Nanobody mutations against an ANR family transcriptional regulator

The target is an ANR family transcriptional regulator from Pasteurellaceae: MSFNLHRSKKMNTKQELGIFNRYKHYAEKAARIERAGNYPEAVKLWETAMLNANDKQKKQYEWAKARADFCRRMILKPFRGE

The starting nanobody, numbered sequentially along the chain: QVQLQESGGGLVQAGGSLRLSCAASGRTEIILAMGWYRQAPGKEREFVATIMWSGVTLYADSVKGRFTISRDNAKNTVYLQMNSLKPEDTAVYYCAAIGKNRPPIVTNASGIDYWGQGTQVTVSS

Modelled complex:
Amino acid sequence: MSFNLHRSKKMNTKQELGIFNRYKHYAEKAARIERAGNYPEAVKLWETAMLNANDKQKKQYEWAKARADFCRRMILKPFRGE
Amino acid sequence: QVQLQESGGGLVQAGGSLRLSCAASGRTEIILAMGWYRQAPGKEREFVATIMWSGVTLYADSVKGRFTISRDNAKNTVYLQMNSLKPEDTAVYYCAAIGKNRPPIVTNASGIDYWGQGTQVTVSS
Repeated sequence: MSFNLHRSKKMNTKQELGIFNRYKHYAEKAARIERAGNYPEAVKLWETAMLNANDKQKKQYEWAKARADFCRRMILKPFRGE
Repeated sequence: QVQLQESGGGLVQAGGSLRLSCAASGRTEIILAMGWYRQAPGKEREFVATIMWSGVTLYADSVKGRFTISRDNAKNTVYLQMNSLKPEDTAVYYCAAIGKNRPPIVTNASGIDYWGQGTQVTVSS
């Protein structure tokens, strides 16, 4: 297979940027939006973090799942004076 | 627990469209995400698309731009609109659901809690 030099350059740059932690990106945004009390948007961001967790990020996945669950409960039953 | 029933499969010519449906029944309140996998003869079941509780979606690269997953929460039903179909899309399509109790990765078949029985999609040249 002949090596595609143009494609190889893009792959090397992507590999260097591929260390980018997509889970962390979305989880940090989710946390900020959650602290601001915007639970509908926070759920979307926590679920996006879950979708970007790889096989080595199981604890992070479970954390995002727990925060999404909390935010969902706030949407459905925010405060009923109980 | 949760039962999933697919429908909408069939025979279609290349370039055509099909819409798959998956109705969930039973304890549907525990469902966190629903999606679609497919399995061609002699191959492993592969991820196609998923939709989360909030509506966030994810697609396999091979179907992105051609397939759209959506849902109707009132009916506990998800849909897969498949456009610009190719012979390589020929497979049994399985509805999949993930419950609140598990699993860590929504794109991994081994982490799926509930499966439908499958519906055949055949795309002819």

All structures and outcomes here are computed predictions, and none comes from a binding experiment.

1. Thr57Lys changes a CDR2 residue that only grazes target Leu51. The variant underperforms the starting design in silico, so the start remains the current lead. The model cannot place the variant reliably, which leaves no lysine contacts to inspect. A long, charged side chain may be awkward beside a hydrophobic leucine, but so light a contact does not really explain the result.

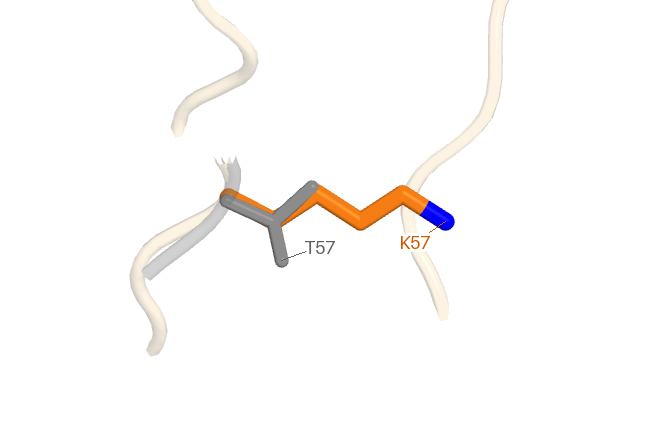
The Thr57Lys site, with the old side chain in gray and the new one in orange; target residues, blue in close-ups, are too distant to be drawn here. Dashes in these pictures mark polar contacts in a single prediction; the discussion ignores those that don't recur across predictions.

2. Ser54Thr adds a methyl group in CDR2, where the serine rests against target Lys44 and makes both backbone and side-chain hydrogen bonds with target Glu47. This mutation is predicted to bind far worse than the current lead and is dropped. No dependable binding pose emerges. Since threonine keeps the hydroxyl, the likely problem is shape: a branch so near the backbone could crowd the target helix or turn the hydroxyl away from Glu47.

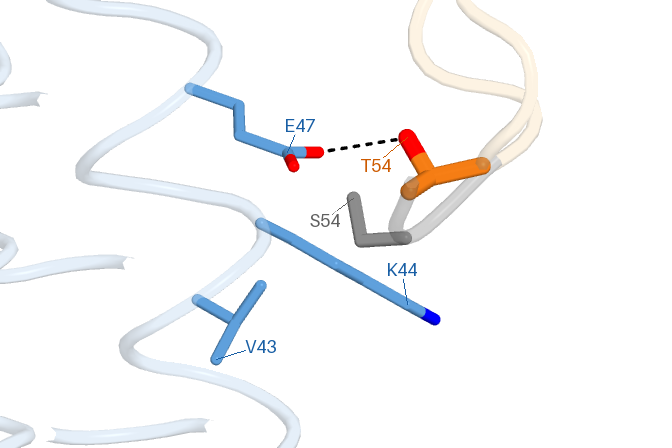
Ser54Thr beside target Val43, Lys44 and Glu47.

3. Leu32Tyr puts an aromatic ring in CDR1, replacing a leucine that lies against target Lys65. Predicted binding is about the same, and the current lead keeps its leucine. The tyrosine contacts target Glu47 and Met50 and hydrogen bonds to Glu47, while binder Arg102 loses its backbone hydrogen bond to target Lys65. The gains and losses may simply cancel, which is why a new hydrogen bond should be judged along with the rest of the interface.

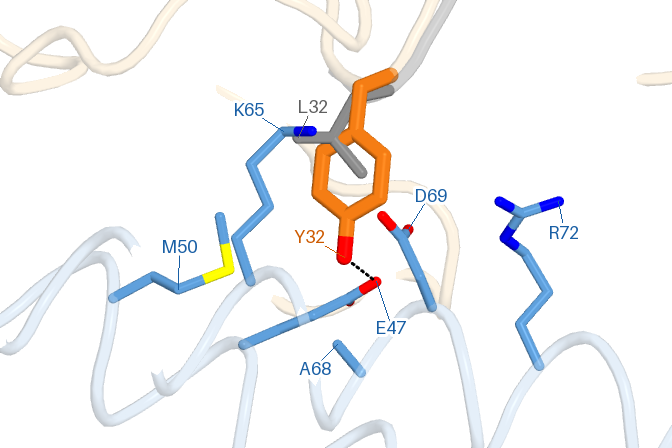
Leu32Tyr with nearby target residues, including Glu47, Met50 and Lys65.

4. Ser54Ile places a hydrophobic side chain where the binder's serine meets target Lys44 and hydrogen bonds to target Glu47. In silico it underperforms the current lead, so the serine stays. The variant has no well-defined pose. Isoleucine lacks the hydroxyl and, like threonine, branches at the beta carbon. Together, the two replacements suggest that this position needs a small, unbranched residue, probably one that can also hydrogen bond.

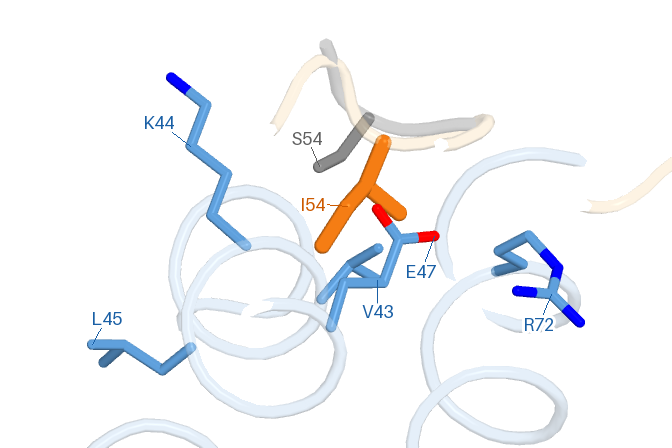
Ser54Ile laid onto the earlier design's pose, with target Val43, Lys44, Leu45, Glu47 and Arg72.

5. Glu29Phe exchanges an acidic CDR1 residue, which has no persistent contact with the target, for an aromatic one. The variant is predicted to bind better and becomes the current lead. Phe29 makes no persistent contact either, so the interface contacts do not explain the gain. An effect on loop conformation or on the binder's overall charge is possible.

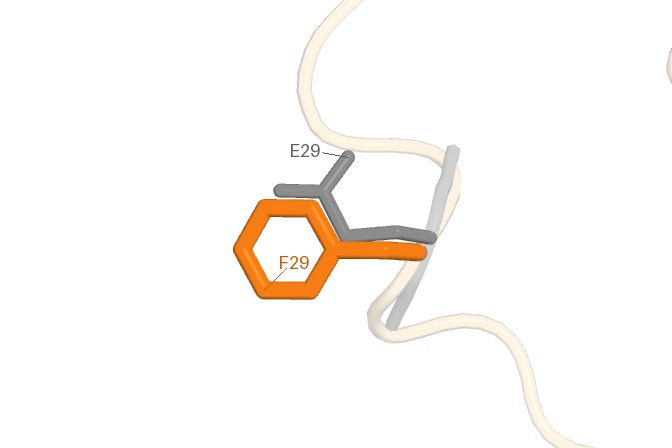
The Glu29Phe site, with no target residue near enough to be drawn.

6. Trp53Ser removes the large CDR2 ring that lies across target Val43, Arg72 and Ile75. It underperforms the current lead by a wide margin in silico and is set aside. The model finds no convincing pose for it. Tryptophan's broad face can cover hydrophobic side chains and the flank of an arginine at once, and serine is presumably much too small to span that surface.

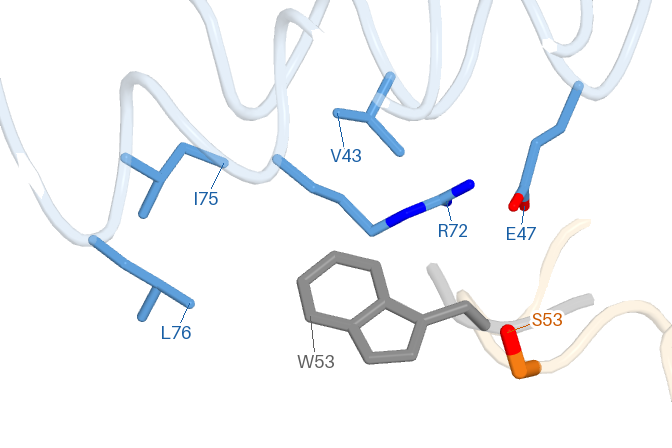
Trp53Ser among target Val43, Glu47, Arg72, Ile75 and Leu76.

7. Val56Ser puts a small polar residue in place of a CDR2 valine that nestles against target Lys44 and Thr48. The prediction is for far worse binding, and the current lead is unchanged. The pose is too uncertain to assign new contacts. Lysine and threonine both carry nonpolar carbon surface, and the valine's methyl groups probably fit against it in a way that a hydroxyl cannot.

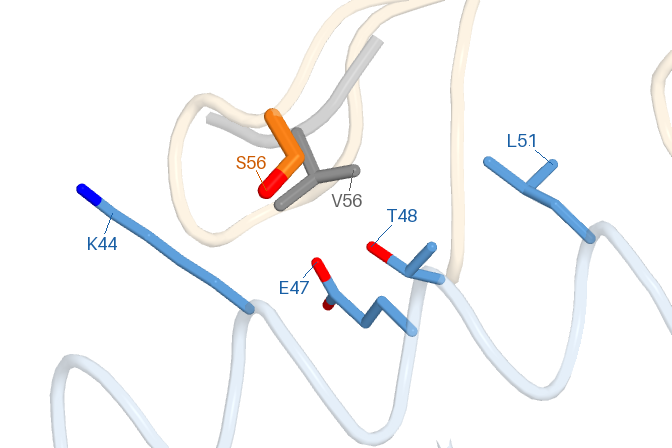
Val56Ser with target Lys44, Glu47, Thr48 and Leu51.

8. Asn101Asp and Ile105Trp are made together in CDR3. In the current lead, Asn101 brushes target Lys65, and Ile105 skims target Asn54, Asp55 and Tyr61. The pair performs about level with the current lead in silico, and neither mutation is kept. Asp101 has no lasting target contact, and Trp105 only just reaches target Asp55. It seems that neither the added charge nor the added bulk finds a useful partner.

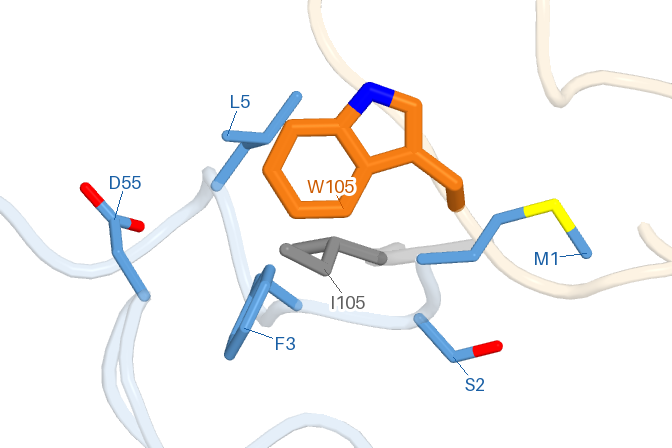
Ile105Trp, with the old binder laid onto the new pose, near target Met1, Ser2, Phe3, Leu5 and Asp55.

9. Gly99Glu and Asn101Tyr alter two CDR3 residues that each make glancing contact with target Lys65. Predicted binding is essentially unchanged, so the current lead stands. Tyr101 settles against target Lys58, Tyr61 and Glu62, whereas Glu99 has no stable partner on the target. The tyrosine's packing may be worth little, or it may be offset by a cost of replacing glycine. The paired mutations cannot separate these possibilities.

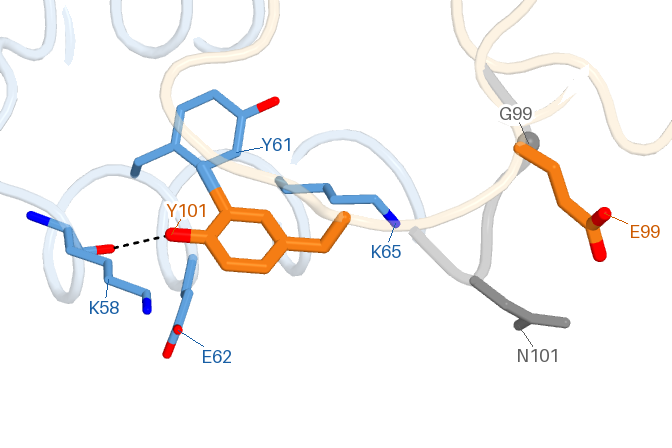
Asn101Tyr and Gly99Glu, with the old binder laid onto the new pose, beside target Lys58, Tyr61, Glu62 and Lys65.

10. Val56Lys brings a long, positively charged side chain to the spot where the binder's valine meets target Lys44 and Thr48. This variant is predicted to bind far worse than the current lead and is not carried forward. It cannot be positioned with any certainty. Repulsion from target Lys44 may contribute, but uncharged serine is also very costly here, so the simpler inference is that both lose valine's compact hydrophobic fit.

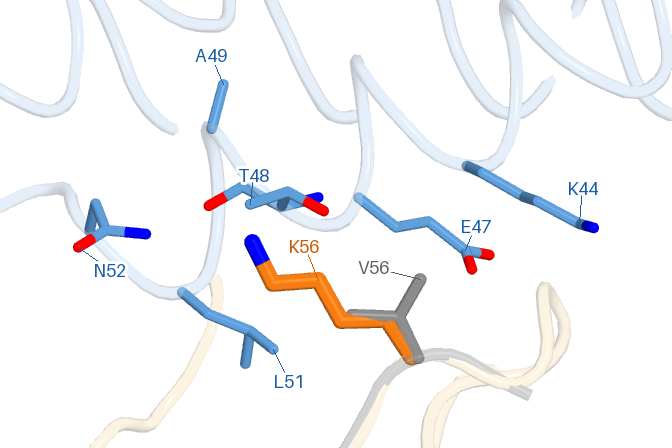
Val56Lys laid onto the earlier design's pose, with target residues including Lys44, Glu47, Thr48 and Leu51.

11. Met52Phe swaps one hydrophobic residue for another in CDR2, where methionine fits against target Glu47, Met50 and Leu51. The variant heavily underperforms the current lead in silico, and methionine is retained. No trustworthy pose is available. Methionine is slender and flexible enough to follow the contours of a helix, and a rigid phenyl ring probably cannot occupy the same space. Hydrophobicity alone does not appear to be enough.

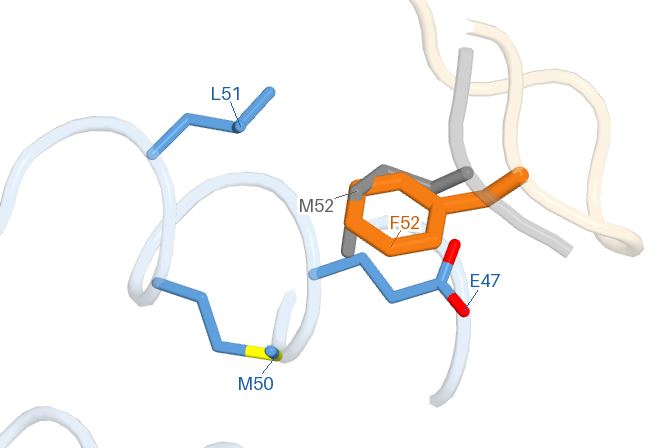
Met52Phe next to target Glu47, Met50 and Leu51.

12. Leu58Asn replaces a CDR2 leucine that leans on target Leu51 with a polar residue of similar size. Binding is predicted to be far worse, leaving the current lead in place. Asn58 holds no consistent contact with the target, and the binder shifts, bringing its Ser54 against target Val43. The leucine pairing likely helps hold the binder in position, a job poorly suited to an amide that prefers water or hydrogen-bond partners.

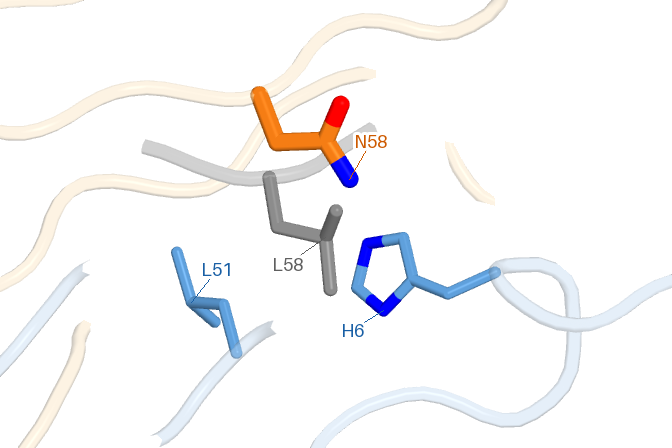
Leu58Asn with target His6 and Leu51.

13. Gly99Asp and Asn108Arg introduce opposite charges into CDR3. Beforehand, Gly99 lightly touches target Lys65, and Asn108 has no regular target contact. The combination outperforms the current lead in silico, and both mutations are carried forward with Glu29Phe. Arg108 forms a salt bridge with target Asp55, while Asp99 has no sustained contact. Binder Lys100 also no longer sits close to the like-charged target Arg72. Better charge matching is a plausible reason for the gain, though neither mutation is tested alone and the credit belongs to the pair.

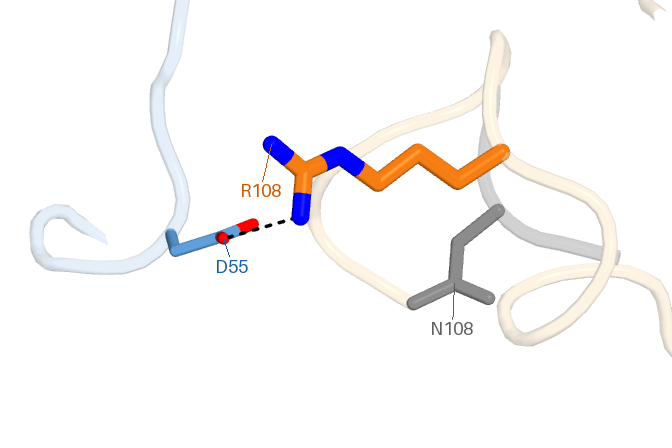
Asn108Arg and target Asp55.

14. Trp53Asp and Ile105Tyr change CDR2 and CDR3 at once. In the current lead, Trp53 covers target Val43, Arg72, Ile75 and Leu76, and Ile105 has marginal contact with target Asp55. The variant is predicted to bind far worse, and both mutations are discarded. Tyr105 rests on target Asp55, but Asp53 keeps no steady hold on the target and the pose moves. Binder Leu32 leaves target Lys65, and binder Ser54 loses its contact with target Lys44 and its backbone hydrogen bond to target Glu47. In the shifted pose, binder Thr50 meets target Leu51, binder Val56 meets target Glu47, and binder Asp61 forms a salt bridge with target Arg22. Losing the tryptophan is the likely main cause, given the effect of Trp53Ser alone, although a contribution from Tyr105 cannot be excluded.

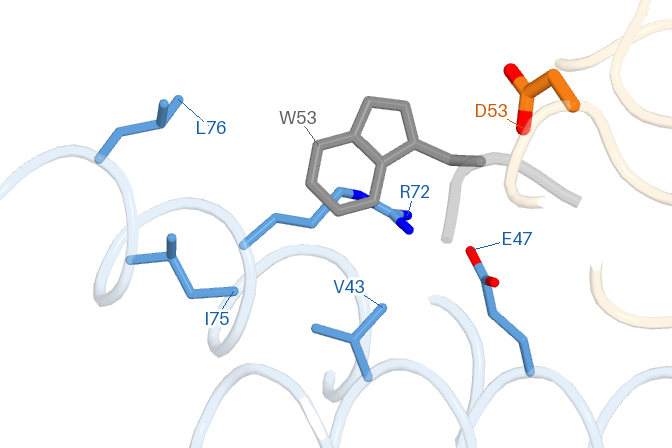
Trp53Asp among target Val43, Glu47, Arg72, Ile75 and Leu76.

15. Ala33Pro changes a CDR1 residue that does not consistently touch the target. With better predicted binding, this variant takes over as the current lead. The proline makes no stable contact itself, but the interface rearranges. Binder Ile31 now lies against target Arg72, and binder Trp53 gains a backbone hydrogen bond to target Glu47. Meanwhile, binder Leu32 comes away from target Met50 and Lys65, and binder Lys100 loses its backbone hydrogen bond to that same lysine. Proline restricts the backbone, so it may favor a CDR1 shape that seats Ile31 and the neighboring CDR2 loop better.

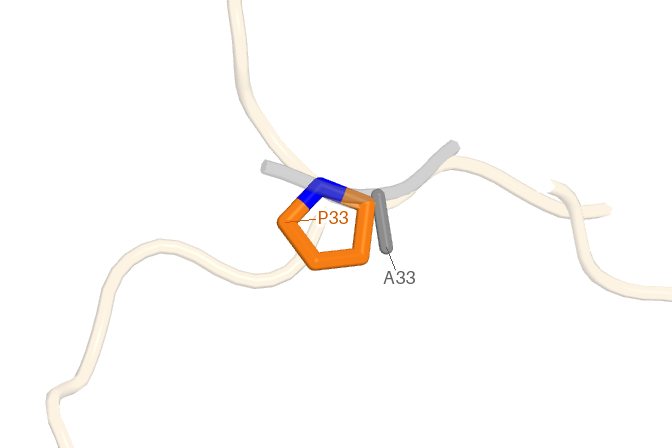
The Ala33Pro site, with no target residue close enough to be shown.

16. Pro104Ala removes a CDR3 ring that sits against target Tyr61. In silico the variant roughly matches the current lead, which keeps its proline. Ala104 retains only faint contact with Tyr61, while binder Val106 gains contact with target Leu51. One hydrophobic contact may be compensating for another, suggesting that this stretch of CDR3 has some room to adjust.

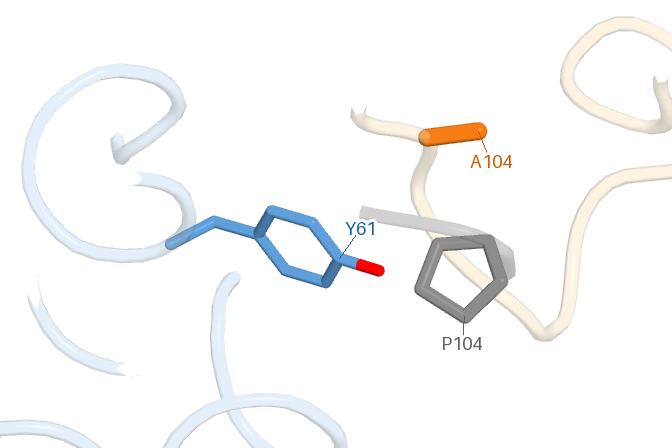
Pro104Ala beside target Tyr61.

The best design overall comes from trial 15 and carries Glu29Phe, Ala33Pro, Gly99Asp and Asn108Arg. It is predicted to bind far better than the start, and its interface is modelled with confidence.

Its sequence is: QVQLQESGGGLVQAGGSLRLSCAASGRTFIILPMGWYRQAPGKEREFVATIMWSGVTLYADSVKGRFTISRDNAKNTVYLQMNSLKPEDTAVYYCAAIDKNRPPIVTRASGIDYWGQGTQVTVSS

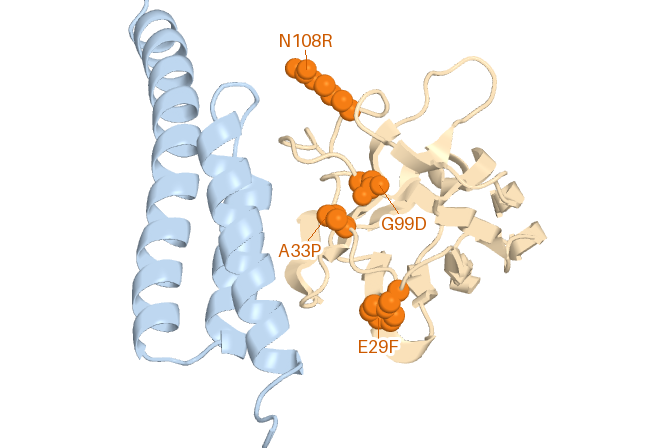
The whole final complex, with the target in pale blue, the binder in pale orange and the side chains that differ from the start as orange spheres.

Against this target, the predictions favor an interface carried by the binder's CDR2. Position 52 suits a flexible hydrophobic methionine against target Glu47, Met50 and Leu51. Position 53 suits a broad tryptophan across target Val43, Arg72, Ile75 and Leu76. Position 54 suits a small serine that hydrogen bonds to target Glu47, and position 56 a compact valine against target Lys44. Leucine is preferred to asparagine at binder position 58, and threonine to lysine at 57.

Around that core, binder Ile31 meets target Arg72, while binder Pro103, Pro104 and Ile105 cover the target patch formed by Asp55, Lys58 and Tyr61. CDR1 and CDR3 are more tolerant of change. Here the predictions favor Phe29 and Pro33, both apparently acting indirectly, and Asp99 together with Arg108, although the arginine's salt bridge is not among the final model's main contacts. Extra aromatic bulk at binder positions 32, 101 or 105 brings no predicted gain in the variants tried. What the predictions disfavor is disturbing CDR2: a rigid ring at 52, a small polar residue at 53, branching at 54, or a polar or charged replacement for the hydrophobic side chains at 56 and 58.